Designing a minibinder against Lactococcus ComGG

The target is the competence protein ComGG from Lactococcus, possibly just one domain of it. The binder is a 66-residue minibinder.

Target sequence: MFSMFLQFYLERQIDDARQLRSEKEQLTAELMVSVALKTDLKSQGQIHFDSGDLSYNLLTDSSASSKITDHSSDEKTYQFSIHLKDGANFQIKN

Starting binder: QELLARAPDAELDPTIVQKLVQLLRRGGADEGAIEFVEEVARRRLESEEEVIAAVDPMLKALDEID

Here is the predicted structure of the unmutated complex.
């Protein structure tokens, strides 16, 4: 009786740890991107964090103007590639 | 001068900071760590190195929660 309850408890603990890890990784990547966006980015480059590496490259300016708006020329869109030291990878477009 | 251009004053995105604080609280982080994150997030940062250095303690606090 208690062994089945213990198995359920342990499986729950493993699932909770995996969910927390996934959430920590996602937020780490989002924070790295948020920091990068606050810097003076070039057309491409890399920023090194203790948690991993962030690489960025500017998507072409002509594609950024494809949507006709009054002030679309003020927007720049980057592709971010994040490689965390724990092995997780993210691709974030901003 | 192959270094990146120095960043102007910057604040972290409040939405990201709120998510970070929420996750730290959910993970049982000390209130002192949460207050540190909020303080650092509002700090005026004058260079890219300062931006990265300010974020490293935040990422470390995030990594330490279970």
């Amino acid at each position: 009786m208690f062994s089945m309850f213990l198995q359920f408890y342990l499986e729950r603990q493993i699932d909770d740890a995996r969910q927390l890890r996934s959430e920590k990784e996602q937020l780490t990547a989002e924070l790295m991107v948020s920091v990068a966006l606050k810097t003076d980015l070039k057309s491409q480059g890399q920023i090194h964090f203790d948690s991993g590496d962030l690489s960025y490259n500017l998507l072409t300016d002509s594609s950024a103007s494809s949507k006709i708006t009054d002030h679309s020329s003020d927007e720049k869109t980057y592709q971010f590639s994040i490689h965390l030291k724990d092995g997780a990878n993210f691709q974030i477009k901003n | 001068q192959e270094l990146l251009a120095r960043a102007p004053d910057a604040e972290l995105d409040p939405t990201i900071v709120q998510k970070l604080v929420q996750l730290l609280r959910r993970g049982g982080a000390d209130e002192g760590a949460i207050e540190f994150v909020e303080e650092v997030a509002r700090r005026r940062l004058e260079s890219e190195e300062e931006v990265i250095a300010a974020v490293d303690p935040m990422l470390k606090a995030l990594d330490e929660i279970d």

The target's site is mainly a helical stretch from Leu20 to Lys38 that mixes hydrophobic and charged side chains. Strand residues such as Ile47 and Phe49 and loop residues such as Asp40, Asp50, Ser51 and Asp86 complete it.

All structures and binding effects here are model predictions, not experimental measurements. Each mutant is built on and compared with the best design so far, initially the starting binder. Replacements always refer to the binder.

Q: What does Val51→Ala/Leu62→Glu do in helix 3?

A: The modelled interaction gets weaker. Binder Val51 originally packs against target Val35, and binder Leu62 against target Lys24 and Leu27. The mutant cannot be placed confidently. Shrinking one hydrophobic side chain and charging the other could each be costly, but their effects cannot be separated.

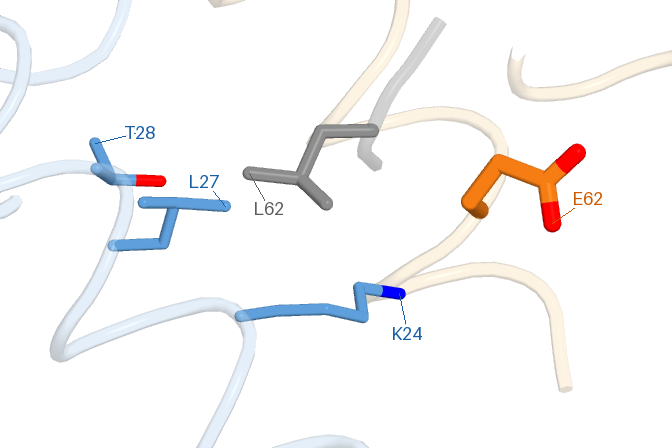
Leu62→Glu overlaid on the earlier pose, with the old side chain gray, the new one orange, and target Lys24, Leu27 and Thr28 blue. Each close-up shows one of several predicted models, with close polar atoms joined by dashes; the text counts only contacts that most of the models share.

Q: How does Leu23→Gln fare in helix 1?

A: It weakens the modelled interaction. The leucine lies against target Leu20, Glu23 and Lys24, and glutamine gives no reliable pose. Glutamate and lysine have hydrocarbon stems beneath their charged tips, so this patch probably suits a nonpolar partner better than an amide.

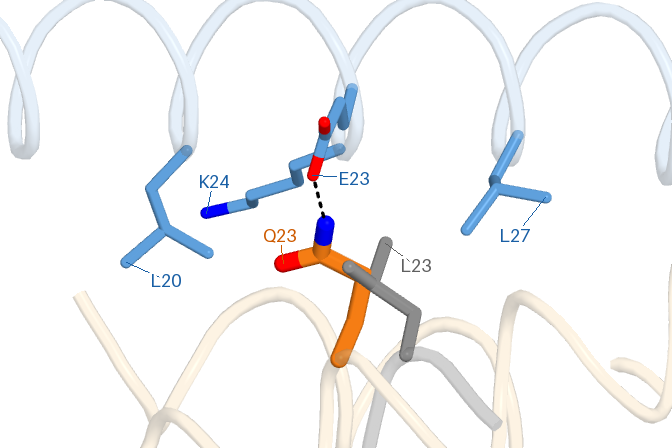
Leu23→Gln beside target Leu20, Glu23, Lys24 and Leu27.

Q: What about the loop replacements Leu12→Ala/Asp66→Glu?

A: The modelled interaction is weaker, and the binder's placement becomes uncertain. Binder Leu12 only grazes target Ser34 and Lys38, as binder Asp66 does target Leu20. Such faint contacts do not explain the loss.

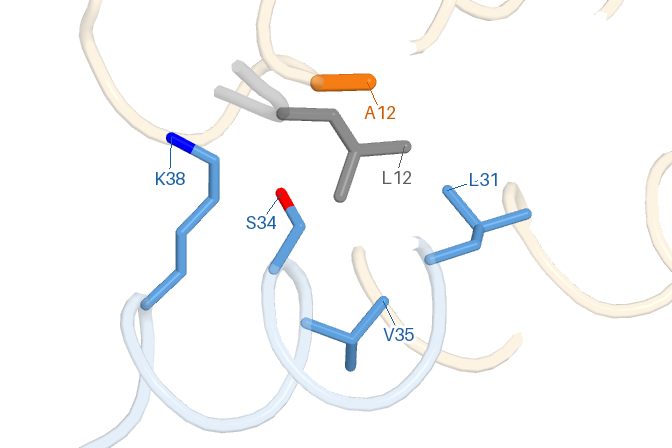
Leu12→Ala near target Leu31, Ser34, Val35 and Lys38.

Q: What follows from Leu20→Tyr/Leu59→Phe, in helices 1 and 3?

A: A weaker modelled interaction. Binder Leu20 rests on target Leu27, and binder Leu59 on target Thr28 and Leu31. With aromatic rings in both places, no dependable pose emerges. Either rigid ring might fit poorly against the target helix.

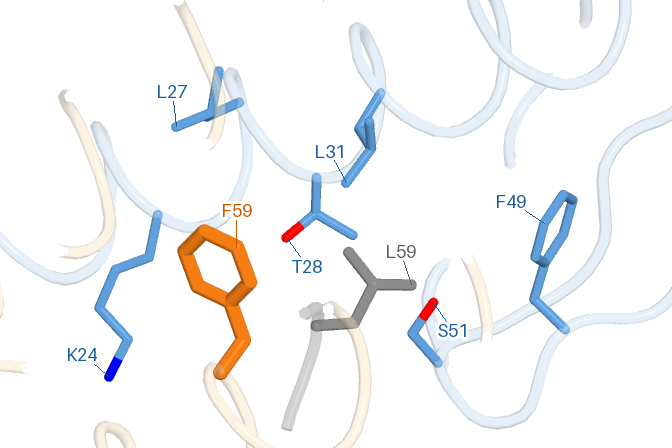
Leu59→Phe overlaid on the earlier pose, with target Lys24, Leu27, Thr28, Leu31, Phe49 and Ser51.

Q: What does Ile65→Trp do in the terminal loop?

A: The modelled interaction weakens. The isoleucine packs against target Lys24 and also makes a backbone hydrogen bond with it. The much larger tryptophan may disturb that close approach, though the pose is too uncertain to tell.

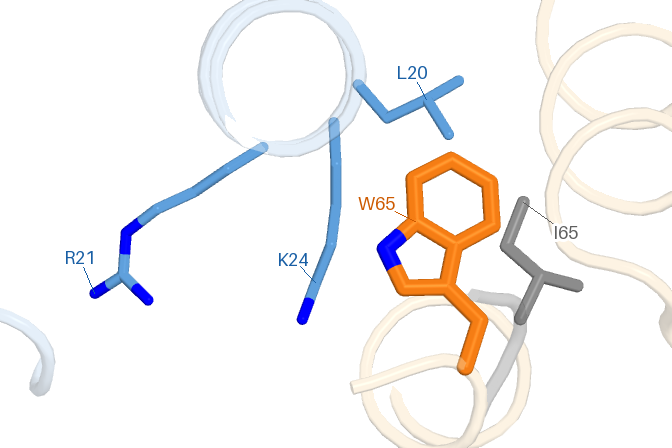
Ile65→Trp near target Leu20, Arg21 and Lys24.

Q: How does Val55→Ser/Leu62→Thr turn out in helix 3?

A: This pair makes the modelled interaction weaker and leaves its geometry unresolved. Binder Val55 originally covers target Val35, while binder Leu62 meets target Lys24 and Leu27. Serine and threonine offer less hydrophobic surface and favor helices less than leucine does, so packing or the helix itself may suffer.

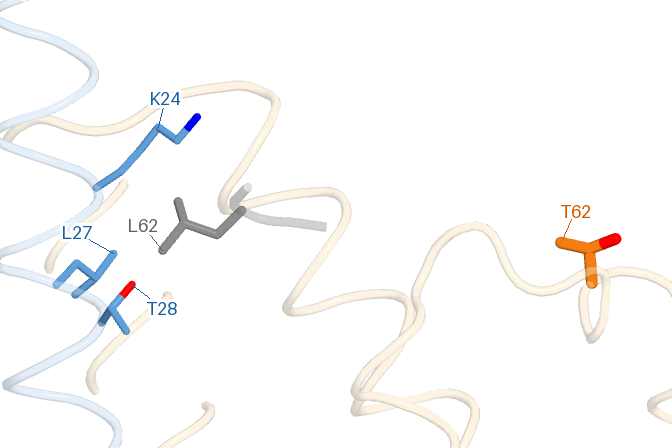
Leu62→Thr overlaid on the earlier pose, with target Lys24, Leu27 and Thr28.

Q: What about Ala5→Asp/Val55→Ile, in a loop and helix 3?

A: The modelled interaction is about the same, so neither replacement is kept. Binder position 5 has no lasting target contact in either form. Binder Ile55 retains valine's contact with target Val35 and also reaches Leu31 and Phe49. The hydrophobic patch appears to have room for it, but the added contacts bring no net gain.

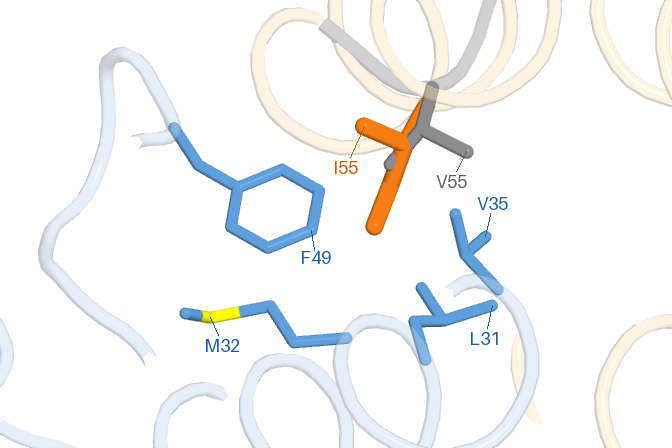
Val55→Ile among target Leu31, Met32, Val35 and Phe49.

Q: What does Leu23→Ala/Arg26→Met do in helix 1?

A: The modelled interaction becomes weaker, with no trustworthy pose. Alanine is probably too short to cover target Leu20, Glu23 and Lys24 as leucine does. Neutral methionine cannot reproduce the salt bridge from binder Arg26 to target Glu23. Either loss could matter.

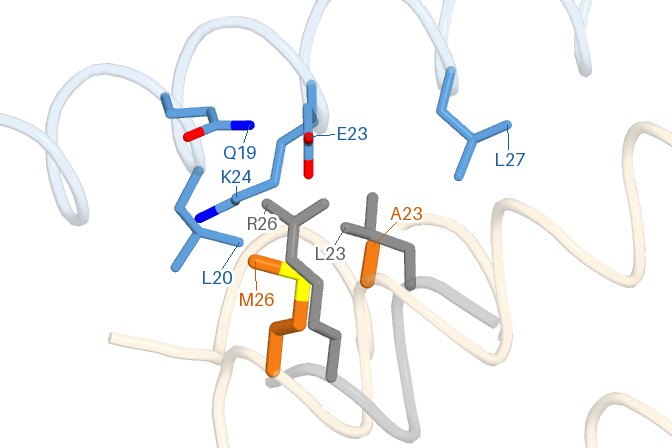
Leu23→Ala/Arg26→Met with target Gln19, Leu20, Glu23, Lys24 and Leu27.

Q: How does the loop replacement Ala10→Phe fare?

A: It leaves the modelled interaction essentially unchanged and is dropped. Both side chains merely brush target Lys38, so the ring seems to find little to bury itself against.

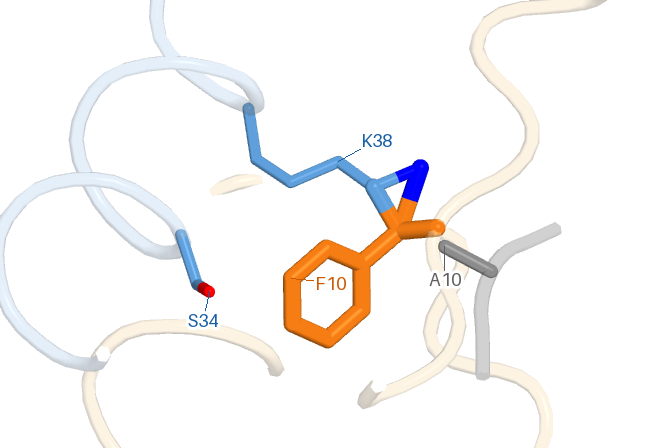
Ala10→Phe near target Ser34 and Lys38, with the old binder overlaid on the new pose.

Q: What follows from Ile16→Val/Leu62→Arg, in helices 1 and 3?

A: The modelled interaction gets weaker, and the binder has no well-defined position. Valine shortens the side chain that packs on target Leu31, while arginine brings positive charge near target Lys24. Every polar replacement of binder Leu62 so far accompanies a loss, suggesting a hydrophobic preference, but each comes with another change.

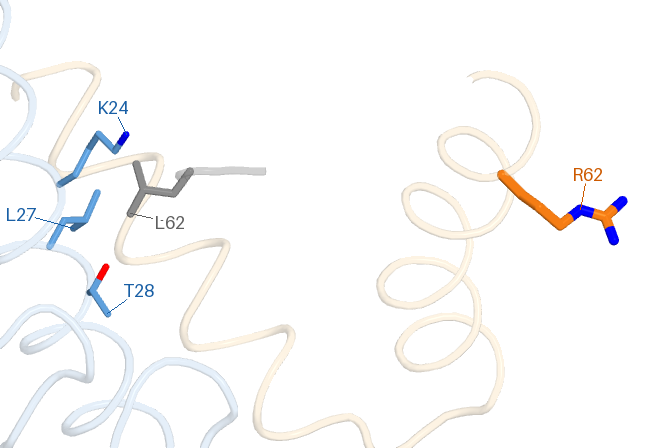
Leu62→Arg overlaid on the earlier pose, with target Lys24, Leu27 and Thr28.

Q: What about Lys19→Glu/Arg26→Phe in helix 1?

A: Together they weaken the modelled interaction. Binder Lys19 and Arg26 form salt bridges with target Glu30 and Glu23, respectively. The mutant, which yields no credible pose, removes both positive charges and puts an acid where it could repel Glu30. Poorer charge matching is a plausible cause.

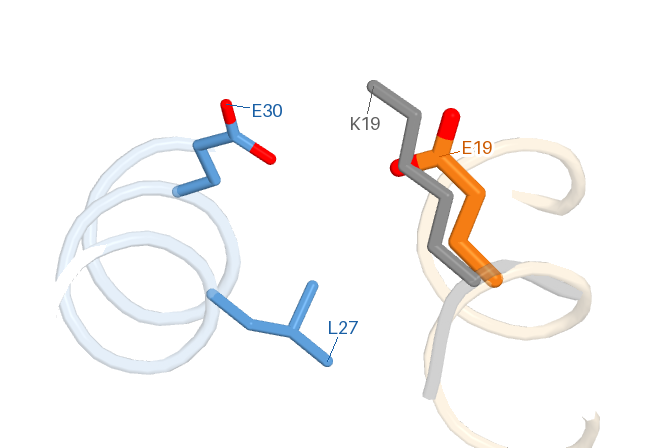
Lys19→Glu overlaid on the earlier pose, with target Leu27 and Glu30.

Q: What does Leu20→Ile/Gly27→Ala do in helix 1?

A: The modelled interaction gets stronger, and this becomes the best design so far. Binder Ile20 keeps the contact with target Leu27 and adds Leu31. Binder Ala27 packs against target Leu20, where glycine has no steady contact, and alanine also tends to stabilize helices. Either replacement could be responsible.

Meanwhile, binder Lys19 trades its salt bridge with target Glu30 for packing on target Leu27, so that bridge seems dispensable. Binder Glu11 loses its backbone hydrogen bond to target Lys38, and binder Leu62 stops packing on target Lys24.

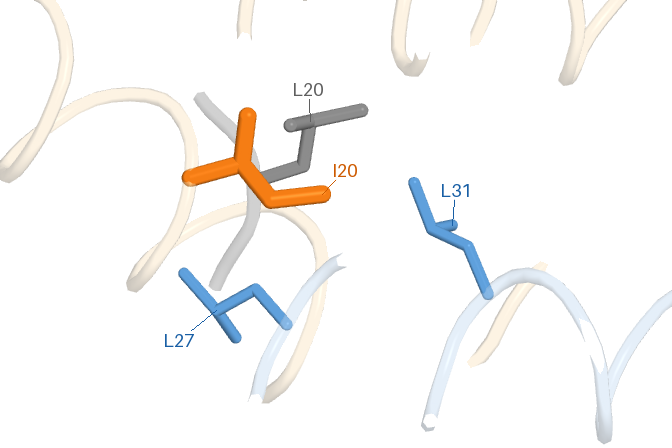
Leu20→Ile beside target Leu27 and Leu31.

Q: How does Leu59→Arg turn out in helix 3?

A: It strengthens the modelled interaction and is carried forward. Leucine packs on target Thr28 and Leu31, whereas arginine packs on Thr28 and Ser51. Its long stem and charged tip probably suit this more polar border of the site.

Binder Glu11 regains its bond to target Lys38, binder Glu48 hydrogen-bonds to the backbone of target Asp40, and binder Ile52 reaches target Ile47. In exchange, binder Ile20 leaves target Leu31, and binder Ala27 and Ile65 leave target Leu20. The gain may partly reflect this wider resettling.

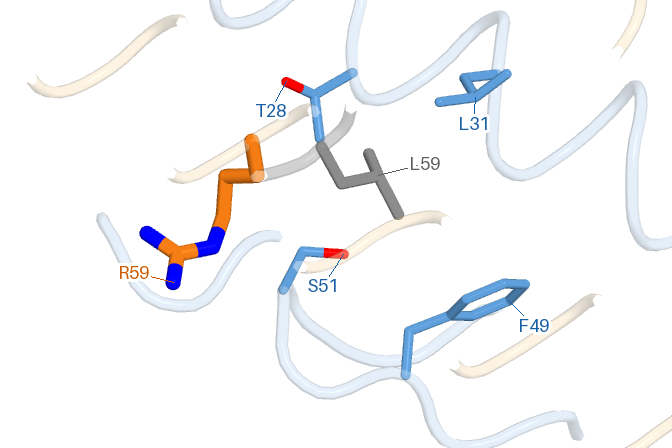
Leu59→Arg with target Thr28, Leu31, Phe49 and Ser51.

Q: What about Ile16→Met in helix 1?

A: The modelled interaction is far weaker. The isoleucine now packs against target Glu30 and Leu31, and methionine gives no reliable pose. Both are hydrophobic, so shape probably matters: a flexible, unbranched chain may not fill the space as isoleucine does.

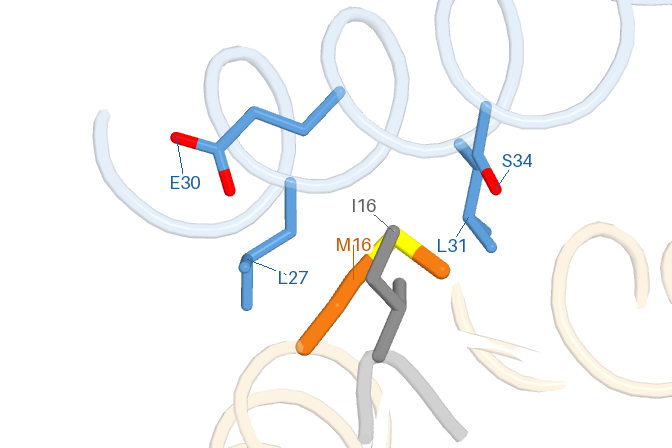
Ile16→Met near target Leu27, Glu30, Leu31 and Ser34.

Q: What does Val51→Leu/Asp56→Asn do in helix 3?

A: The result is a stronger modelled interaction, and both replacements are kept. Binder Leu51 maintains the contact with target Val35 and extends to Lys38, although binder Val55 loses its own contact with Val35. Binder Asp56 sits against target Asp50, negative charge beside negative charge. The neutral Asn56 stays against it and forms a hydrogen bond. Longer reach and relief of repulsion are both plausible, and this mutant cannot distinguish them.

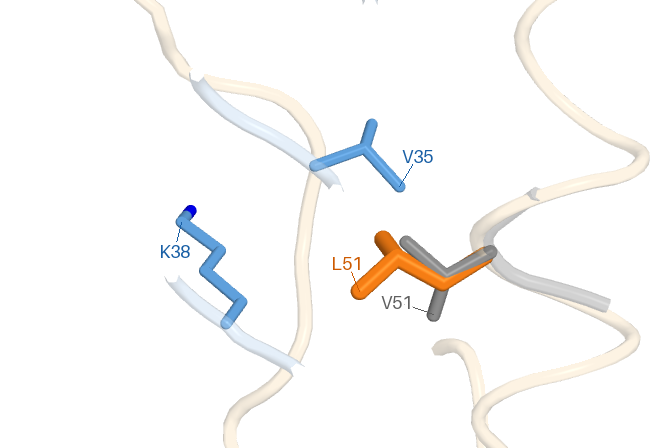
Val51→Leu beside target Val35 and Lys38.

Q: How does Lys60→Arg fare in helix 3?

A: The modelled interaction holds about level, and lysine stays. The swap conserves charge, and neither side chain engages the target consistently.

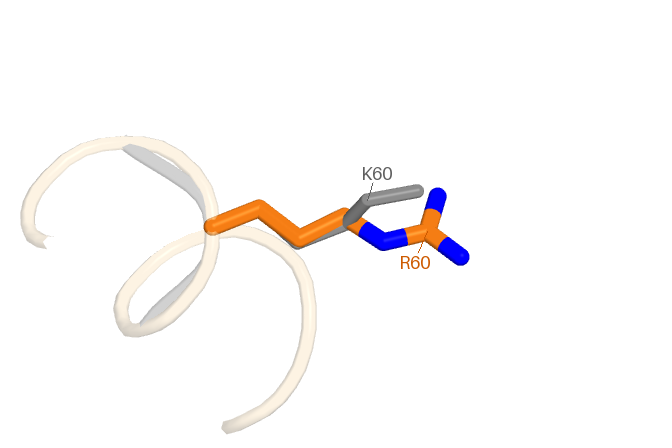
Lys60→Arg, with no target residue close enough to draw.

Q: What follows from Leu23→Phe/Asp66→Asn, in helix 1 and the terminal loop?

A: There is little change in the modelled interaction, and the mutant is set aside. Like leucine, binder Phe23 covers target Leu20, Glu23, Lys24 and Leu27, consistent with a need for a sizeable hydrophobic group. Binder position 66 still only skims target Leu20.

Other shifts may cancel out. Binder Lys19, Val55 and Leu62 recover contacts with target Glu30, Val35 and Leu27, respectively. Binder Leu12 leaves target Leu31, and binder Arg59 loses a hydrogen bond to target Thr28 and a salt bridge to target Asp86, both present in the best design so far.

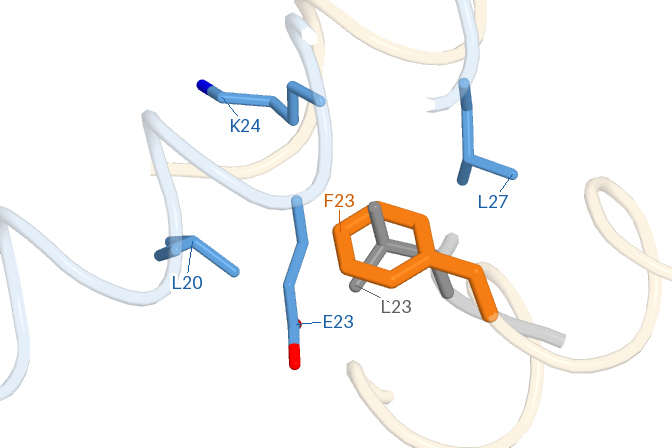
Leu23→Phe against target Leu20, Glu23, Lys24 and Leu27.

The best design overall carries Leu20→Ile/Gly27→Ala/Val51→Leu/Asp56→Asn/Leu59→Arg. Its modelled interaction is far stronger than the starting binder's, and its interface is predicted with confidence.

Final binder: QELLARAPDAELDPTIVQKIVQLLRRAGADEGAIEFVEEVARRRLESEEELIAAVNPMRKALDEID

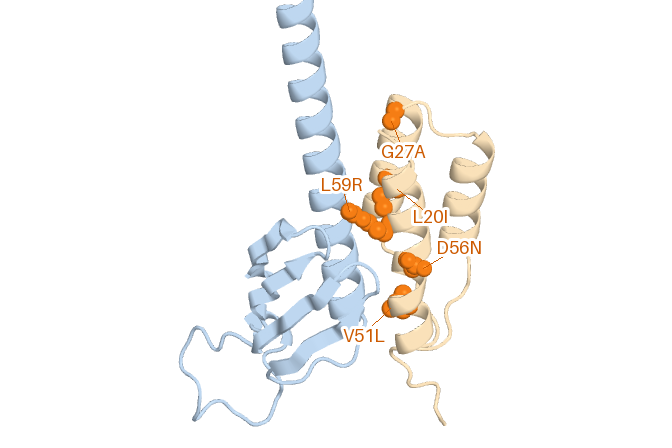
The final complex, with the target pale blue, the binder pale orange, and side chains that differ from the start as orange spheres.

For this target, the predictions favor hydrophobic coverage of its helix and adjoining strand. Binder Leu12, Ile16, Val55 and Met58 gather around target Leu31, while binder Ile20 and Leu23 cover target Leu27. Binder Leu51 meets target Val35, binder Ile52 meets target Ile47 and Phe49, and binder Leu62 and Ile65 hold target Lys24. Isoleucine is preferred at binder position 16, and position 23 takes leucine or phenylalanine.

Around this core, the predictions favor matched polar groups: binder Arg26 facing target Glu23, binder Arg59 reaching target Thr28 and Asp86, and binder Glu48 bonding to the backbone of target Asp40. Binder Asn56 beside target Asp50 and binder Ala27 also belong to the favored design, though each is tested only in a pair.

The clearest things to avoid are methionine at binder position 16, glutamine at 23 and tryptophan at 65. Paired replacements also caution against small or polar side chains at 51, 55 and 62, and against stripping positive charge from both 19 and 26. The changes tried at binder positions 5, 10 and 60, which have little or no target contact, offer no predicted benefit.